Client: The target is an HTH luxR-type domain-containing protein, with this sequence: MNLKDEKILSAWEEKQSITGVHKITGYNWQQIAKVLSTYGIVANDTHEIILNLYDRGKNAKEISKITGYAETTVHAYLPRVRPAYNENISENAKRIKKYRQNK
The starting nanobody is: DVQLQASGGGSVQAGGSLRLSCVASQNISPLNIRGWYRQVPGSQRERVALIKAEVTLYAGSVEGRFTISRDNAKNSIYLQMNNLKPEDSAVYYCRAAVGRDYWGQGTQVTVSS

A model of the two together, with the target as the first chain:
Amino acid sequence: MNLKDEKILSAWEEKQSITGVHKITGYNWQQIAKVLSTYGIVANDTHEIILNLYDRGKNAKEISKITGYAETTVHAYLPRVRPAYNENISENAKRIKKYRQNK
Amino acid sequence: DVQLQASGGGSVQAGGSLRLSCVASQNISPLNIRGWYRQVPGSQRERVALIKAEVTLYAGSVEGRFTISRDNAKNSIYLQMNNLKPEDSAVYYCRAAVGRDYWGQGTQVTVSS
């Protein structure tokens, strides 16, 4: 885990929002979203929508067309490396369920 | 200048059904109406159902019982609530996201056991 990722994840534990992490780390929201997604954190509703489609096998271009979000926005919310899928359950699906339970 | 009007709440017995409506002012695209949230006194609002394009997402506690839909012609979203339970009692709010969040006035849902 590099220093940037450590700062972002530590700030997320305290602030629980992309805006809060931005305020204390100075990283832009795209850098923050990428890190959170890479470490399995769902930050907001837009993130959850994008990950739902990603778990269905859609790529960033398809997600952009489906949702109307800019492709750059979609890319920011996707992890650096696509997680391996187990049959009917993925880490993203598990995290989405946990996020819903905690809202 | 942005207005959302939620309606359709009321009192029902457990197992009953209600349909909530949220009508947005004409200066909001119906594609920006995001969904339904609920709140009991003393708690934070929780998301109940979300709609964006072809994606619908539900809170685990309502999945299989509630259905969100959109009617673009009426600038509206709906929440069909079936098999209602006492824990579904809350004030229900609709939300739109147009650069920022806009909230409707709530509509009370009360489910008696």

Consultant: The structures here are modeled, so every effect on binding is a prediction, not a measurement.

Client: Numbering sequentially along each chain, the first round changes the nanobody by L31Q, T56M and A97S. What happens?

Consultant: Predicted binding is stronger, and this becomes the parent sequence. The starting design has no reliable placement on the target, whereas this one settles into a position. Yet Q31 in CDR1, M56 in CDR2 and S97 in CDR3 make no consistent target contact, so the contacts don't explain the gain, and no single change can take the credit.

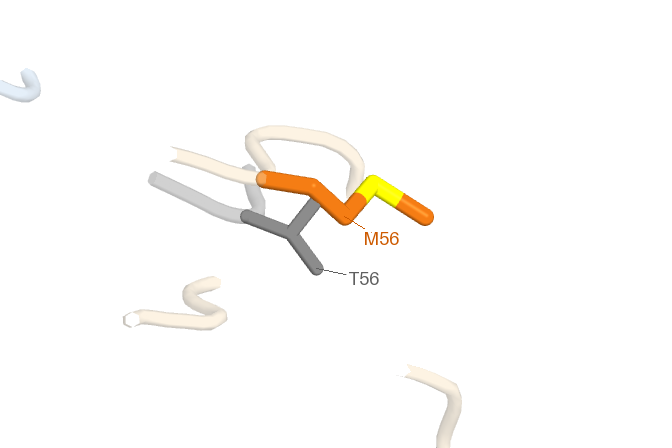
T56M, with no target residue near enough to draw; close-ups show old side chains in gray, new ones in orange and target residues in blue. In every panel, a dashed line is a polar contact in that particular model; some don't hold up in repeat predictions, and the text doesn't count them.

Client: What about E54N with R95M?

Consultant: The pair is predicted to be very damaging. In the parent, E54 in CDR2 rests against target I66, and R95 in CDR3 forms a salt bridge with target D45. The variant cannot be placed reliably. Uncharged methionine cannot keep that bridge, a plausible cause, though E54N may contribute.

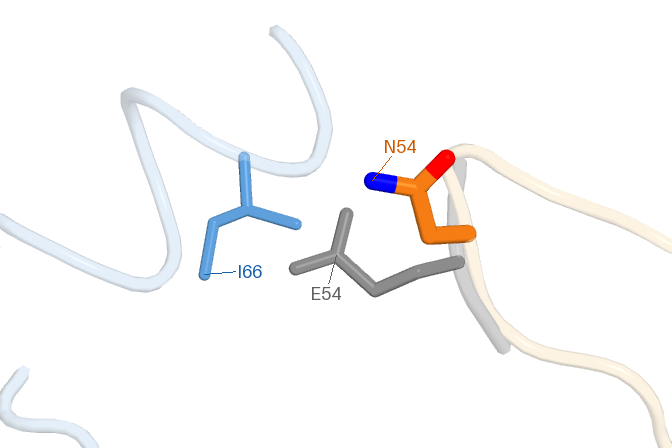
E54N overlaid on the parent's pose, beside target I66.

Client: And E54W, Y58V and R95K together?

Consultant: They are expected to hurt badly, and the model finds no dependable arrangement. Lysine keeps the positive charge facing target D45, but is shorter than arginine and offers fewer hydrogen bonds. Tryptophan also adds bulk by target I66, and valine removes a CDR2 ring that grazes target R100. Any of these could be responsible.

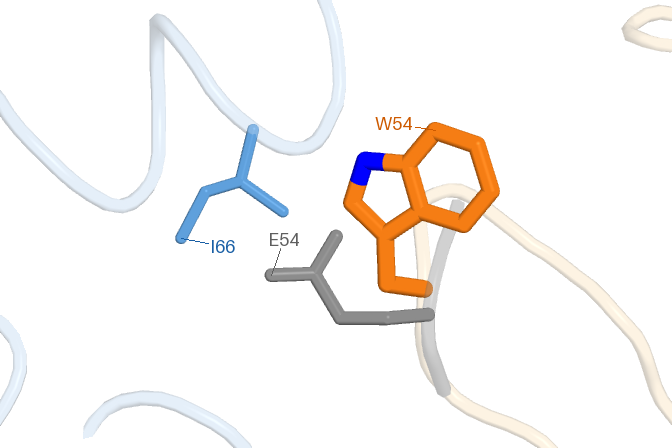
E54W superimposed on the parent's pose, with target I66.

Client: How do L57I and Y58F fare?

Consultant: They are predicted to be neutral, so the parent stays. In CDR2, I57 lies against target E48 as leucine does, suggesting that a similar aliphatic side chain can do the job. F58 loses the faint touch on target R100, while nanobody Y37 gains a hydrogen bond to target D45, with no net benefit.

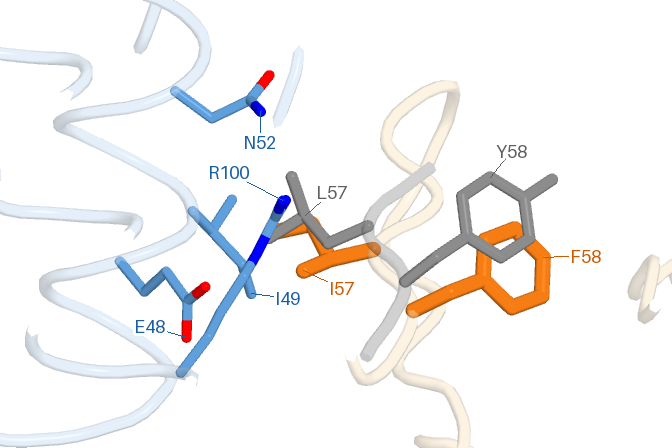
L57I and Y58F with target E48, I49, N52 and R100.

Client: What do Y58W and A59D do?

Consultant: Predicted binding is far weaker, with no trustworthy placement. The parent's Y58 only brushes target R100, and neighboring A59 has no lasting target contact, so lost contacts explain little. The larger ring or the new charge might disturb CDR2.

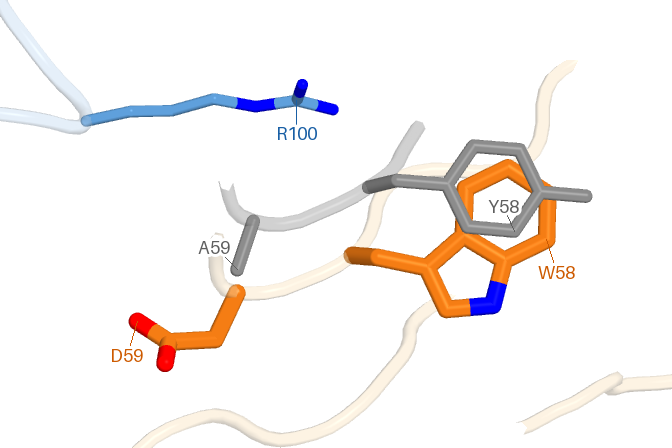
Y58W and A59D with target R100.

Client: What about L57D alone?

Consultant: It is predicted to be strongly deleterious. The nanobody's L57 leans on target E48, and with aspartate the complex has no clear arrangement. The change probably gives up nonpolar packing while setting one negative charge beside another.

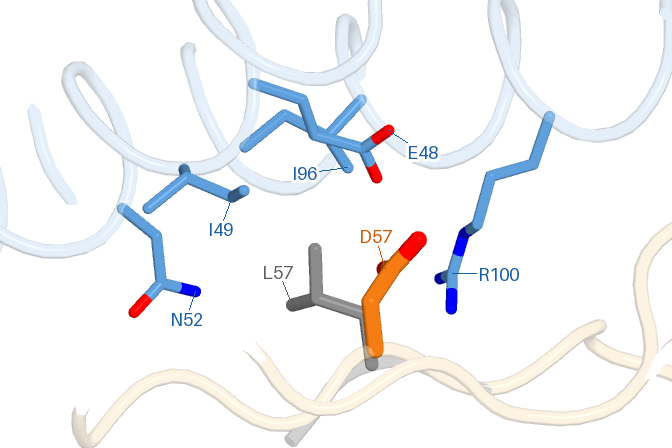
L57D laid onto the parent's pose, among target E48, I49, N52, I96 and R100.

Client: The next round combines L50H and R95G.

Consultant: That is predicted to weaken binding sharply. L50 in CDR2 sits against target D45 and I49, and R95 pairs with that same aspartate. The variant no longer docks convincingly. Histidine is more polar than leucine and glycine has no side chain, so both changes plausibly erode the hold on this patch.

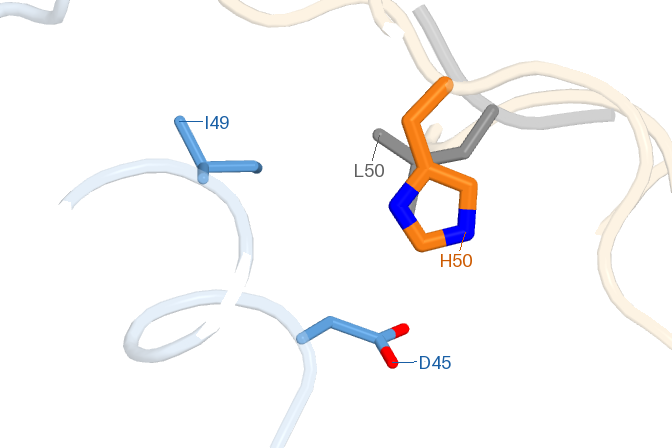
L50H next to target D45 and I49.

Client: What is the outcome for A53V with S97D?

Consultant: The pair is predicted to be tolerated, with no real gain, and is not carried forward. V53 in CDR2 meets target I66 just as alanine does, so there seems to be room for a slightly larger nonpolar group. Nanobody position 97 makes no regular target contact as either serine or aspartate.

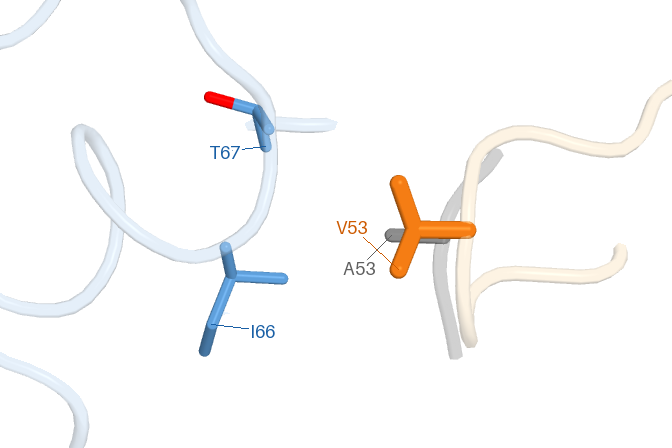
A53V alongside target I66 and T67.

Client: And A53V with M56P?

Consultant: This combination is expected to hurt a great deal, leaving no credible docked position. Since V53 is accommodated against target I66 in the previous round, suspicion falls on proline. The nanobody's M56 has no stable target contact, but proline restricts the backbone and could reshape CDR2.

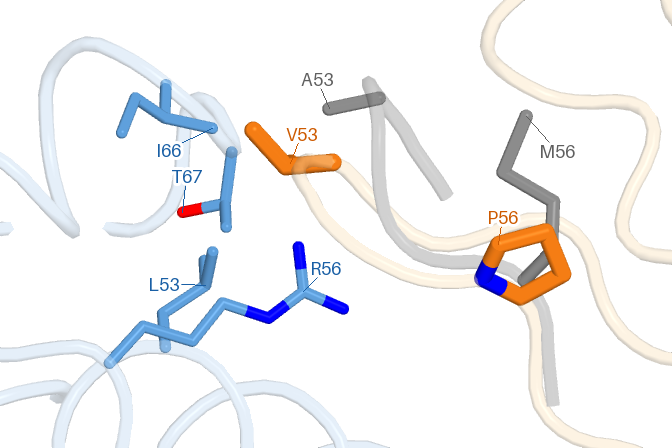
A53V and M56P overlaid on the parent's pose, with target L53, R56, I66 and T67.

Client: How about A53I and V55Y?

Consultant: Predicted binding is much weaker. In the parent's CDR2, A53 touches target I66 and V55 nestles against target N52 and L53; the variant's position is uncertain. Both replacements are larger, so crowding is a reasonable guess, although I can't assign it to either one.

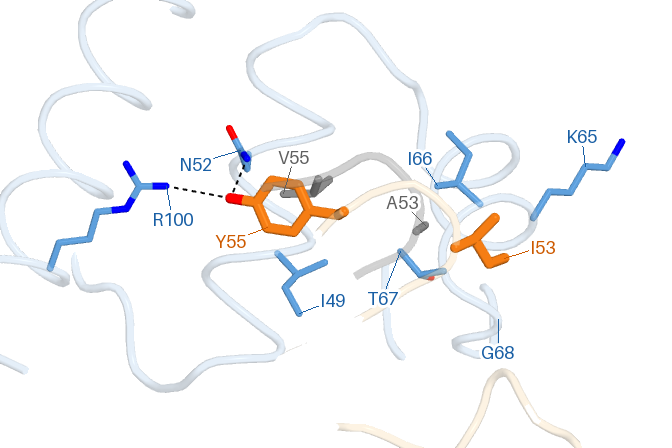
V55Y and A53I amid target I49, N52, K65, I66, T67, G68 and R100.

Client: What does V55L do by itself?

Consultant: It is predicted to be severely damaging. Valine's fit against target N52 and L53 gives way to an unresolved complex. Leucine is also nonpolar, but is longer and branches farther from the backbone, so this spot appears to select for size and shape. That would also fit the tyrosine result.

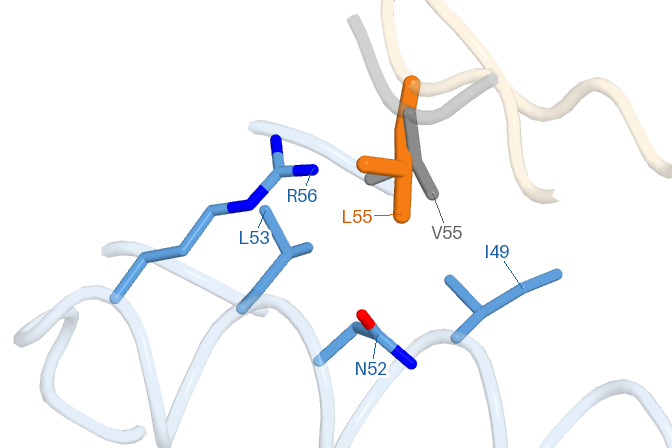
V55L with target I49, N52, L53 and R56.

Client: Then L57F, Y58F and R95W?

Consultant: Together they are predicted to weaken binding greatly, and no reliable arrangement emerges. Y58F appears earlier in a neutral pair, making the others likelier causes. F57 puts a rigid ring where leucine meets target E48, and W95 cannot form the salt bridge to target D45.

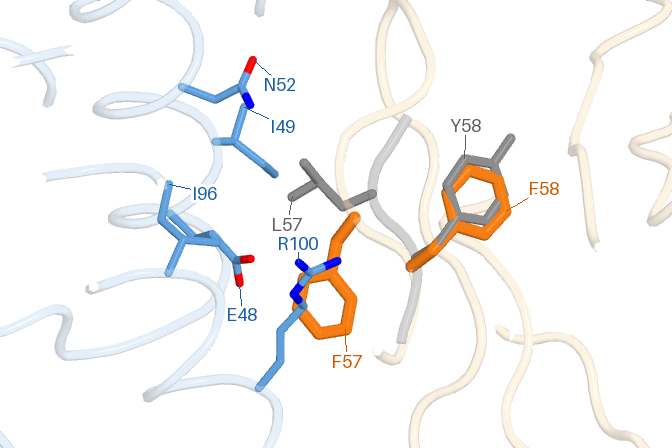
L57F and Y58F superimposed on the parent's pose, near target E48, I49, N52, I96 and R100.

Client: What happens with R34M?

Consultant: It is predicted to be highly advantageous, and the variant becomes the parent sequence. Neither arginine nor methionine at this CDR1 position holds a steady contact with the target. Nearby, however, nanobody Q31 now lies against target T67, and nanobody I33 against target I49. The effect looks indirect: replacing a charged side chain with a nonpolar one may let CDR1 settle closer to the target.

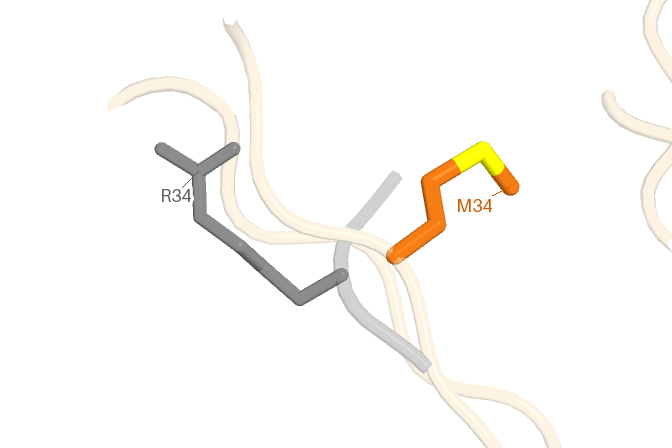
R34M, with no target residue close enough to be drawn.

Client: On that parent, what about I33W and K52H?

Consultant: They are predicted to be very deleterious. I33 has its new contact with target I49, while K52 in CDR2 lies along target I49, T67 and Y69 and hydrogen-bonds to the T67 backbone. With both replaced, the model cannot place the nanobody with any certainty. Rings may fit poorly around target I49, but their separate effects are unknown.

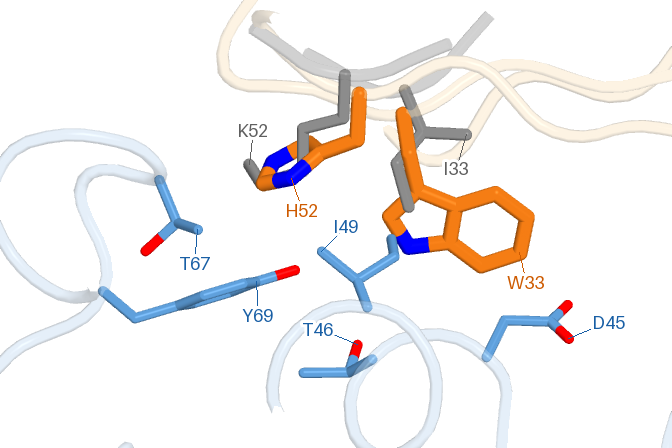
K52H and I33W with target D45, T46, I49, T67 and Y69.

Client: And L57K?

Consultant: Expect it to hurt substantially. The nanobody's L57 now touches target E48, I49 and N52, and the lysine variant has no settled position. A positive charge might seem to suit target E48, but both lysine and aspartate fare poorly here, while isoleucine is accommodated. I infer that nonpolar packing matters more than charge pairing.

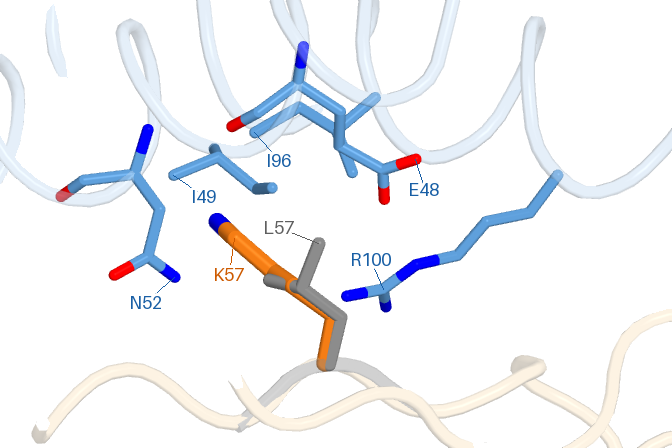
L57K laid onto the parent's pose, among target E48, I49, N52, I96 and R100.

Client: What about K52S with A53V?

Consultant: The pair is predicted to be beneficial and is carried forward. S52 still touches target I49 but gives up lysine's contacts with target T67 and Y69, including the backbone hydrogen bond. V53 keeps the contact with target I66. Nanobody E54 leaves I66 and gains a backbone hydrogen bond to target R56, and nanobody R47 no longer sits near the like-charged target R100. A smaller residue at 52 may let the nanobody seat itself better, though neither change is tested alone.

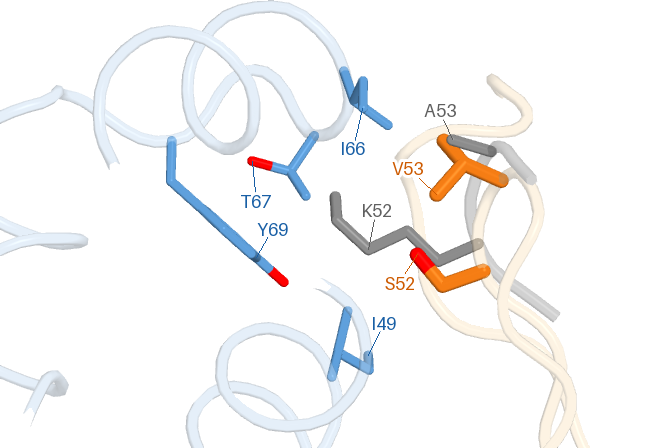
K52S and A53V with target I49, I66, T67 and Y69.

Client: Which design is best overall?

Consultant: That last one, carrying L31Q, R34M, K52S, A53V, T56M and A97S. Its predicted binding is far stronger than the starting design's, and its interface is modeled with confidence. Its sequence is: DVQLQASGGGSVQAGGSLRLSCVASQNISPQNIMGWYRQVPGSQRERVALISVEVMLYAGSVEGRFTISRDNAKNSIYLQMNNLKPEDSAVYYCRASVGRDYWGQGTQVTVSS

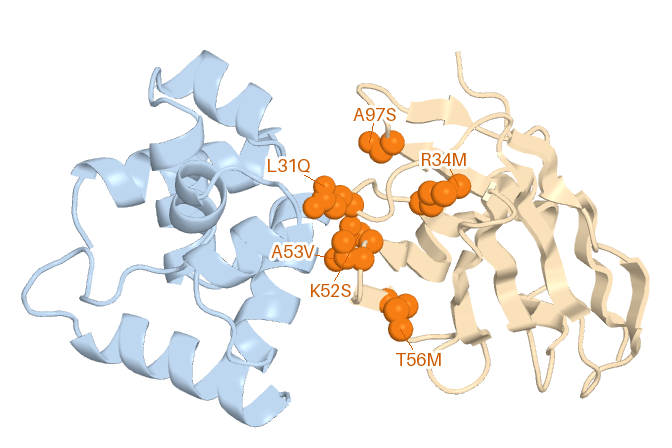
The final complex, with the target in pale blue, the nanobody in pale orange and side chains that differ from the start as orange spheres.

Client: So what does this target want from a binder?

Consultant: The predictions favor compact, mostly nonpolar side chains around target I49, which the nanobody meets with I33, L50, S52 and V55. V55 also reaches target N52 and L53, while nanobody L57 covers target E48 and N52. At target I66, nanobody V53 supplies packing, and Q31 hydrogen-bonds to the backbone while resting on target T67.

Complementary charges flank that patch. Nanobody R95 forms a salt bridge with target D45, framework R47 pairs with target D45 and E48, and nanobody E54 pairs with target R56 while touching L53. Just off the interface, methionine is favored over arginine at nanobody position 34.

On the nanobody, the predictions argue against lengthening V55 or putting either charge at 57. They also favor keeping R95, and caution against rings at 33 and 52 or proline at 56, although those lessons come only from combined changes.